How do you grip a surface that keeps changing its charge? Our target, an HTH LysR-type domain-containing protein from a Flavobacteriales bacterium, sets arginines and lysines among acidic side chains, with small nonpolar patches between. A charge that suits one neighbor can repel the next.

The target: MTKGPERLQVRSRIWIDRDGRAFLGGGRVALLERIASTGSISQAARELGISYRKAWGMVEAMERAAEEPLVERDSGGRGGGGTRLTPYGRRAVKVFRQMEQQCRDRVDELMEQARL

The starting antibody Fv: VH: QVQLVQSGAEVKKPGSSVKVSCKASGGTSAKRAIGWVRQAPGQGLEWVGSVDSLLGETNYARKFQGRVTITADKSSNIAYMELTSLRFEDTAVYYCARMYLYDDYFRGIIYPHAMAVWGQGTTVTVSS VL: QSALTQPPSASGSPGQSVTISCTGTYNDVDAYTLISWYQQHAGKVPKLMIFELFLQASGVPDRFSGSKSGNTASLTVSGLQAEDEADYYCSSYAAKEKRLVFGGGTKLTVL

Every structure and change in binding here is predicted, not measured. Numbering is sequential along each chain, and binder residues are marked heavy or light. Each mutant is compared with the parent, the best design so far.

## Mutant 1

Per the model, heavy Lys31Glu with Leu55Arg probably leaves affinity unchanged. Both positions, previously marginal, gain salt bridges: heavy Glu31 to target Arg7, heavy Arg55 to target Asp108. But they also approach like charges, target Glu112 and Arg104 respectively, which may cancel the benefit.

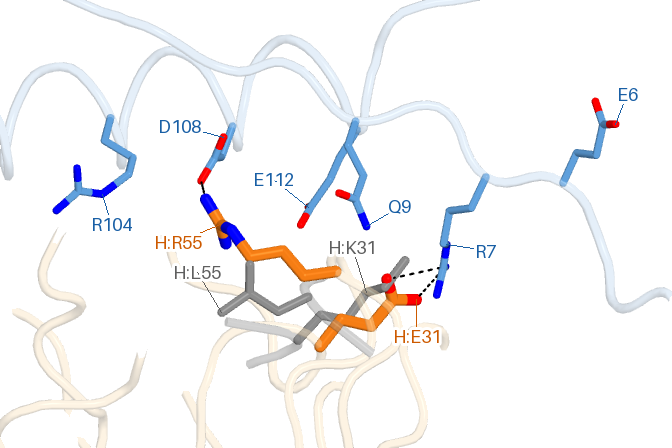
Heavy Lys31Glu and Leu55Arg near target Arg7, Arg104, Asp108 and Glu112, with old side chains gray, new ones orange and target residues blue. Here and below, any dashes link polar atoms that lie close in one sampled model; the text counts only contacts that most of the models share.

## Mutant 2

Now, when it comes to heavy Tyr102Trp with Phe106Tyr, predicted binding gets much worse. In the parent's CDR-H3, Tyr102 hydrogen-bonds to target Glu33, while Phe106 nestles against target Gly27, Ala30, Leu48 and Ile50. The mutant cannot be placed reliably; perhaps that nonpolar patch resists a hydroxyl.

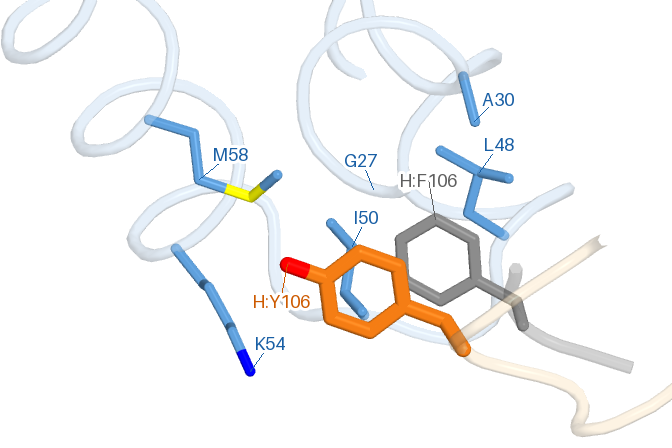
Heavy Phe106Tyr beside target Gly27, Ala30, Leu48 and Ile50.

## Mutant 3

The change is heavy Tyr102Asn with Asp103Met, and the predicted hold is far looser. We remove a ring lying against target Glu33 and Arg97, and a carboxylate paired with target Arg13. Either loss could matter, but no dependable structure emerges to tell us.

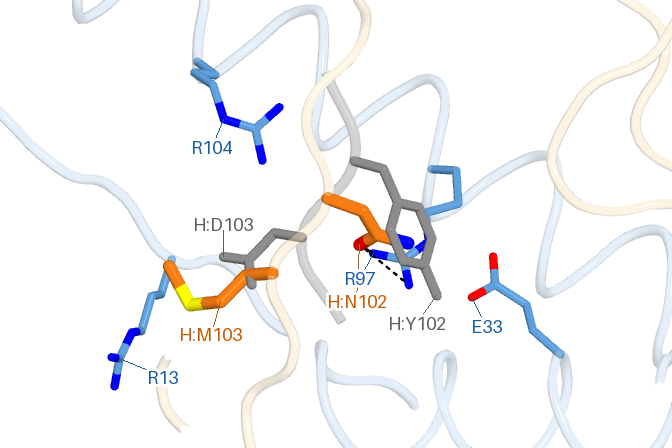
Heavy Tyr102Asn and Asp103Met with target Arg13, Glu33 and Arg97.

## Mutant 4

With heavy Arg98Gly and Arg107Leu in place, computed binding is much weaker than the parent's. The docking becomes uncertain. Leucine should relieve repulsion from target Arg34, but glycine forfeits a salt bridge to target Asp105 and may loosen the base of CDR-H3.

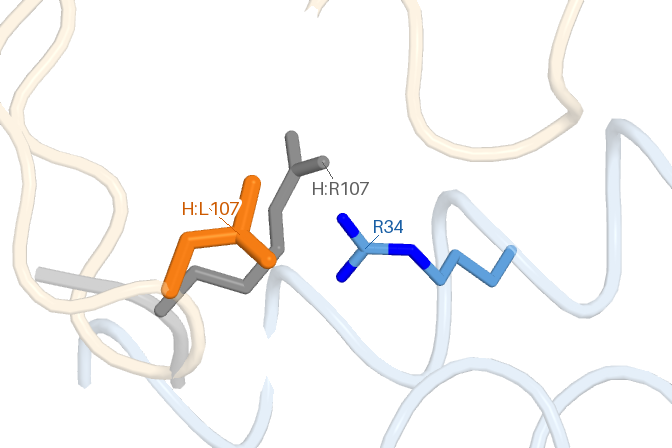
Heavy Arg107Leu near target Arg34.

## Mutant 5

In simulations, heavy Tyr105Met with light Ala31Val is predicted to bind far less favorably, with no trustworthy placement. Heavy Tyr105 covers target Arg13, Gly26 and Gly27 and hydrogen-bonds to Glu100; methionine has neither its flat face nor its hydroxyl. The light valine might also crowd target Glu47.

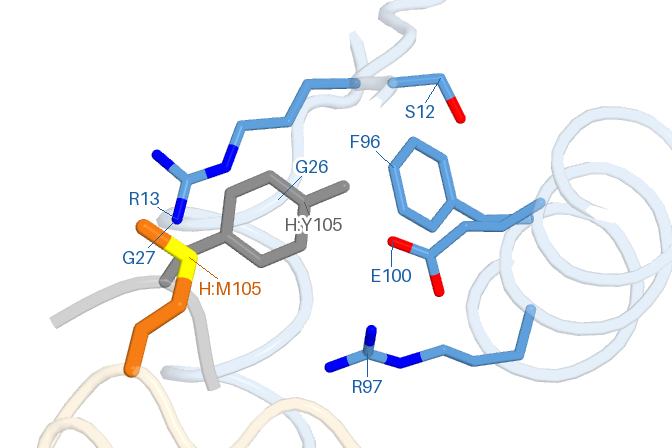
Heavy Tyr105Met, laid onto the parent's pose, by target Arg13, Gly26, Gly27 and Glu100.

## Mutant 6

The model suggests that heavy Tyr102His with light Leu55Tyr sharply lowers affinity. Light Leu55 rests against target Val93, Lys94 and Arg97, where tyrosine may be too bulky, and histidine shortens the heavy chain's reach toward target Glu33. The complex is too uncertain to assign blame.

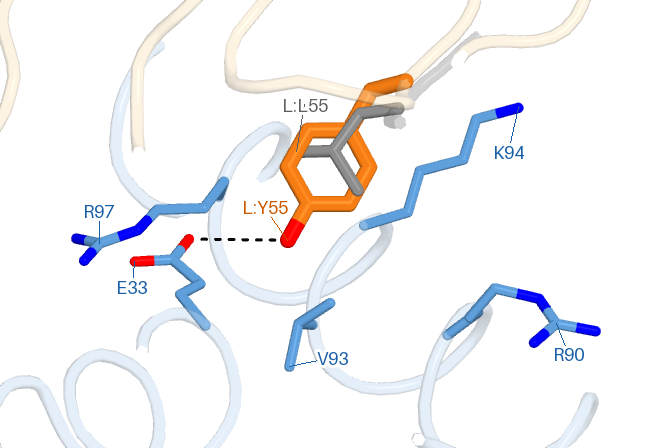
Light Leu55Tyr against target Val93, Lys94 and Arg97.

## Mutant 7

As for heavy Leu54Arg with light Thr33Ile, predicted binding gets better. In CDR-H2, arginine keeps the backbone hydrogen bond to target Gln9 and adds a salt bridge to target Asp108. In CDR-L1, isoleucine meets target Glu33, where threonine had no lasting contact. Either may help, and both carry forward.

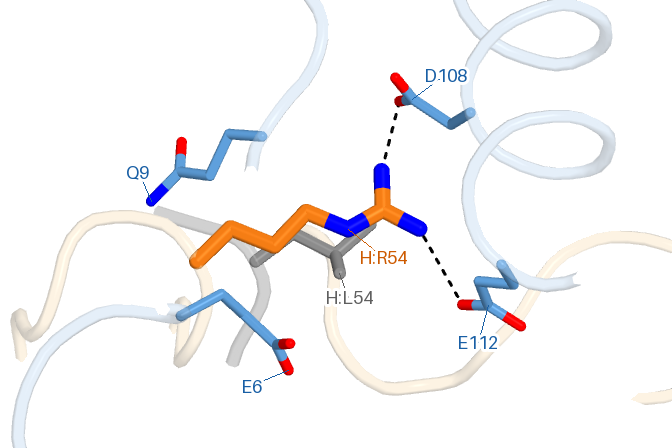
Heavy Leu54Arg among target Glu6, Gln9, Asp108 and Glu112.

## Mutant 8

Here we have heavy Leu55Arg with light Asp30Tyr, and the modelled hold is neither tighter nor looser. The arginine, like the leucine, only grazes target Pro5 and Gln9. Light Asp30's salt bridge to target Arg34 disappears, perhaps offset by a new backbone hydrogen bond between heavy Arg54 and target Glu6.

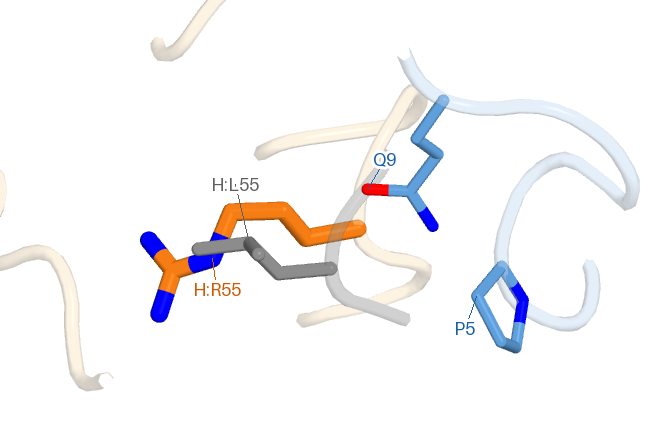
Heavy Leu55Arg near target Pro5 and Gln9.

## Mutant 9

With light Ile33Asn and Leu55Met, predicted binding is far weaker than the parent's. Asparagine trades target Glu33 for Arg34 and a hydrogen bond to Ser37, while methionine loses touch with target Arg97. Heavy Tyr105 also loses its hydrogen bond to target Glu100, suggesting that the disturbance spreads.

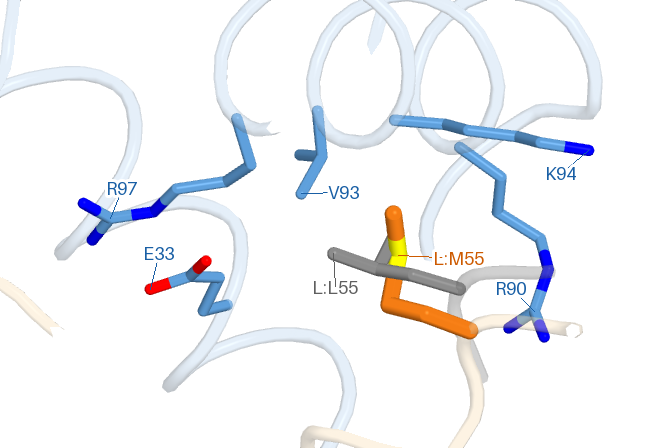
Light Leu55Met with target Val93, Lys94 and Arg97.

## Mutant 10

Simulated in the complex, light Glu52Asp with Ser58Glu is expected to bind about as favorably as the parent. The shorter aspartate drops the salt bridge to target Arg97 yet stays near target Glu33, and light position 58 remains peripheral. That bridge appears dispensable here.

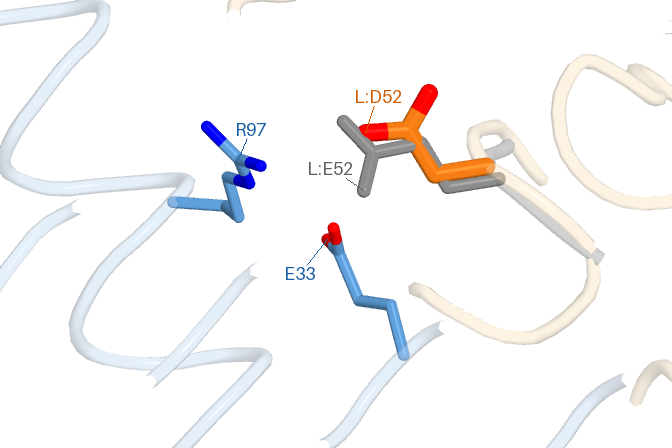
Light Glu52Asp near target Glu33 and Arg97.

## Mutant 11

According to the model, heavy Arg32His with Arg54Tyr probably lowers affinity greatly. These arginines pair with target Asp105 and Asp108, respectively. No reliable arrangement is found, plausibly because we have stripped positive charge from opposite an acidic helix face.

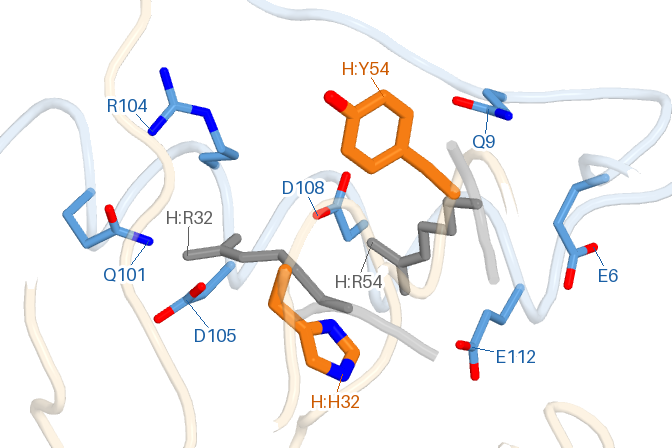
Heavy Arg32His and Arg54Tyr, laid onto the parent's pose, near target Asp105 and Asp108.

## Mutant 12

Turning to heavy Leu55Arg, Gly108Tyr and Ile110Leu, predicted binding improves. Heavy Tyr108 and Leu110 both settle against target Arg11, which the old residues scarcely engaged. Heavy Arg55 remains marginal, though heavy Arg54 and Lys74 gain bonds to target Glu6. Covering Arg11 is a plausible explanation, and all three mutations carry forward.

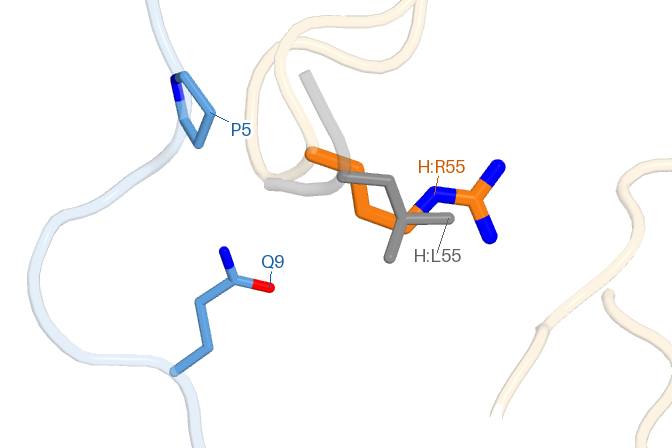
Heavy Leu55Arg beside target Pro5 and Gln9.

## Mutant 13

Take heavy Thr58Ile with light Leu53Ser: the computed hold is much looser. Heavy Thr58 has no persistent target contact, whereas light Leu53 leans on target Ser37. Shrinking the leucine may remove support, though the mutant's position is too uncertain to confirm it.

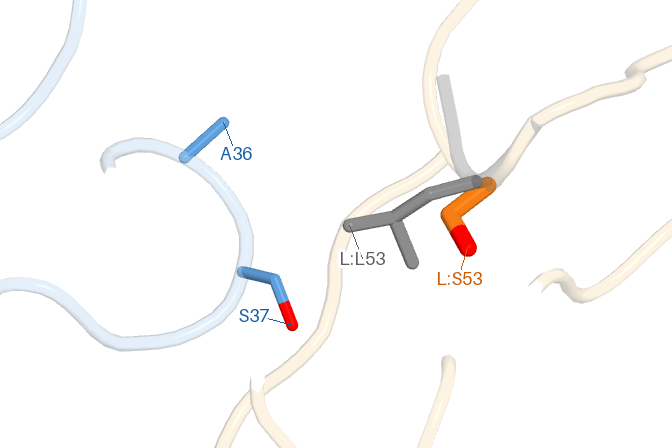
Light Leu53Ser, laid onto the parent's pose, by target Ala36 and Ser37.

## Mutant 14

With heavy Tyr100Phe and light Val29Leu and Leu53Ala, modelled binding is much weaker. The phenylalanine still meets target Gln101, but light Leu29 shifts from target Glu47 to Gln43, and the alanine falls short of target Ser37. Heavy Arg54 also lets go of target Glu6 and Asp108, suggesting a wider rearrangement.

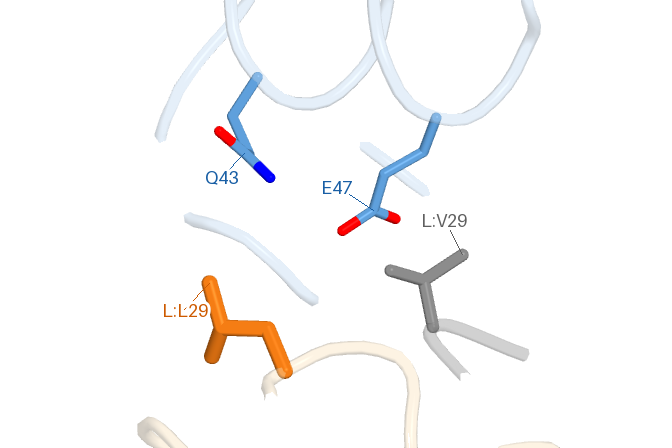
Light Val29Leu with target Gln43 and Glu47, the parent laid onto the mutant's pose.

## Mutant 15

In simulations, light Asp30Gly with Leu53Val is predicted to bind less favorably than the parent. Contacts with target Arg34 and Ser37 vanish, and neighboring light Phe54 loses target Glu33 and Val93. Since mutant 8 tolerated losing the Arg34 bridge, suspicion falls on the shortened leucine, or on glycine's flexibility.

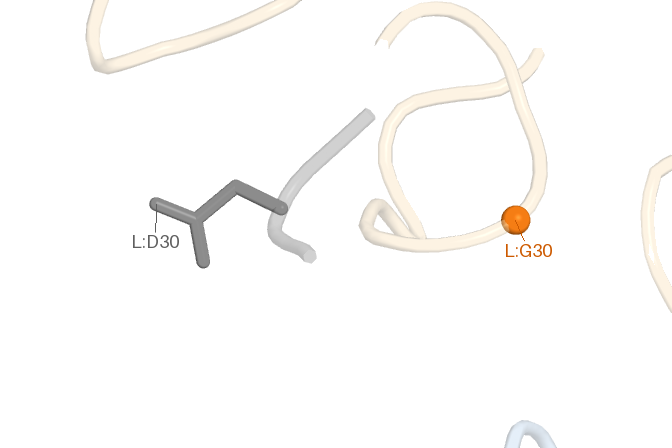
Light Asp30Gly, the parent laid onto the mutant's pose, with no target residue close enough to draw.

## Mutant 16

Per the model, heavy Lys31Arg with light Ala94Leu probably boosts affinity. The CDR-H1 lysine merely lay against target Glu112; arginine's broad guanidinium bridges both Glu112 and Glu6, although heavy Arg54 and Lys74 give up salt bridges. Light position 94 has no stable target contact either way, making arginine the likelier contributor. Both carry forward.

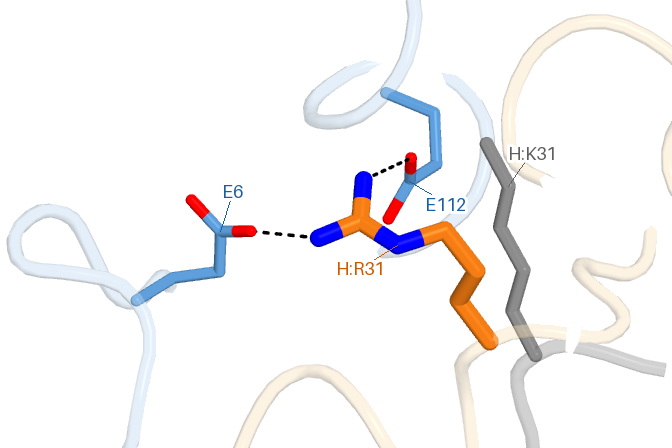
Heavy Lys31Arg with target Glu6 and Glu112.

## Mutant 17

When it comes to heavy Val51Met with Arg98Asp, predicted binding gets far worse. Heavy position 51 stays off the target, but the charge reversal erases salt bridges to target Asp105 and Asp108, and heavy Arg31 loses its bridges too. As in mutant 4, removing heavy Arg98 looks costly.

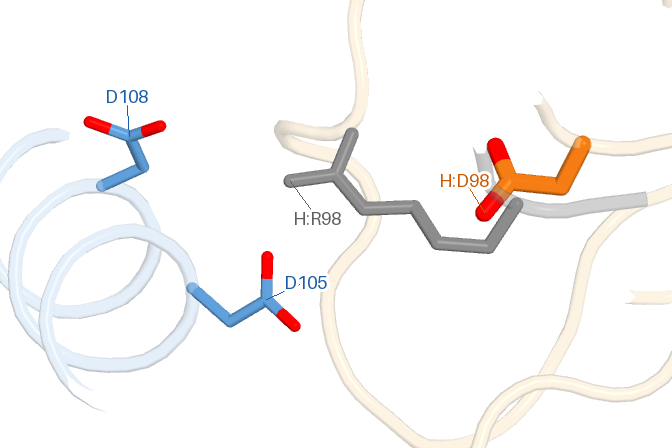
Heavy Arg98Asp with target Asp105 and Asp108.

## What this target wants

The best design is mutant 16, predicted to bind far better than the start, with a confidently modelled interface. It carries heavy Lys31Arg, Leu54Arg, Leu55Arg, Gly108Tyr and Ile110Leu, plus light Thr33Ile and Ala94Leu.

Its sequence: VH: QVQLVQSGAEVKKPGSSVKVSCKASGGTSARRAIGWVRQAPGQGLEWVGSVDSRRGETNYARKFQGRVTITADKSSNIAYMELTSLRFEDTAVYYCARMYLYDDYFRYILYPHAMAVWGQGTTVTVSS VL: QSALTQPPSASGSPGQSVTISCTGTYNDVDAYILISWYQQHAGKVPKLMIFELFLQASGVPDRFSGSKSGNTASLTVSGLQAEDEADYYCSSYLAKEKRLVFGGGTKLTVL

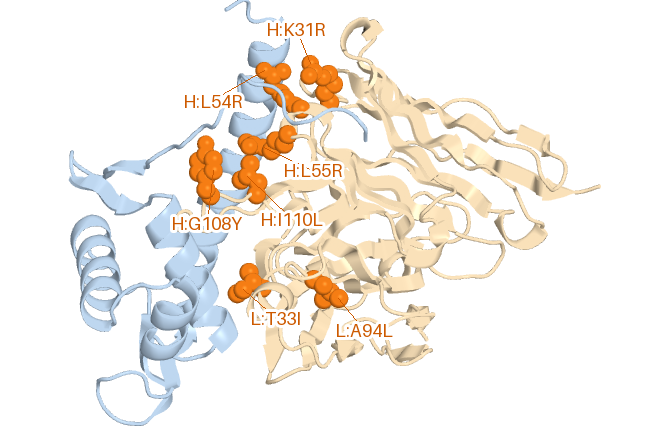
The final complex, target pale blue and binder pale orange, with side chains that differ from the start as orange spheres.

The predictions favor arginines at heavy 31, 32, 54 and 98, facing the target's acidic Glu6, Asp105, Asp108 and Glu112. In the heavy CDR-H3, they favor keeping Tyr102 against target Arg97, Tyr105 bonded to target Glu100 and Phe106 on target Leu48 and Ile50, with Asp103 and Tyr108 engaging target Arg11.

On the light chain, they favor nonpolar side chains: Ile33 and Leu53 around target Ser37, with Phe54 and Leu55 over target Val93.

They argue against removing those arginines, swapping heavy Tyr102, Tyr105 or Phe106, shrinking light Leu53 or replacing light Leu55, while new charges beside like charges show no net gain. Because the mutations came in groups, each single-position preference remains an inference.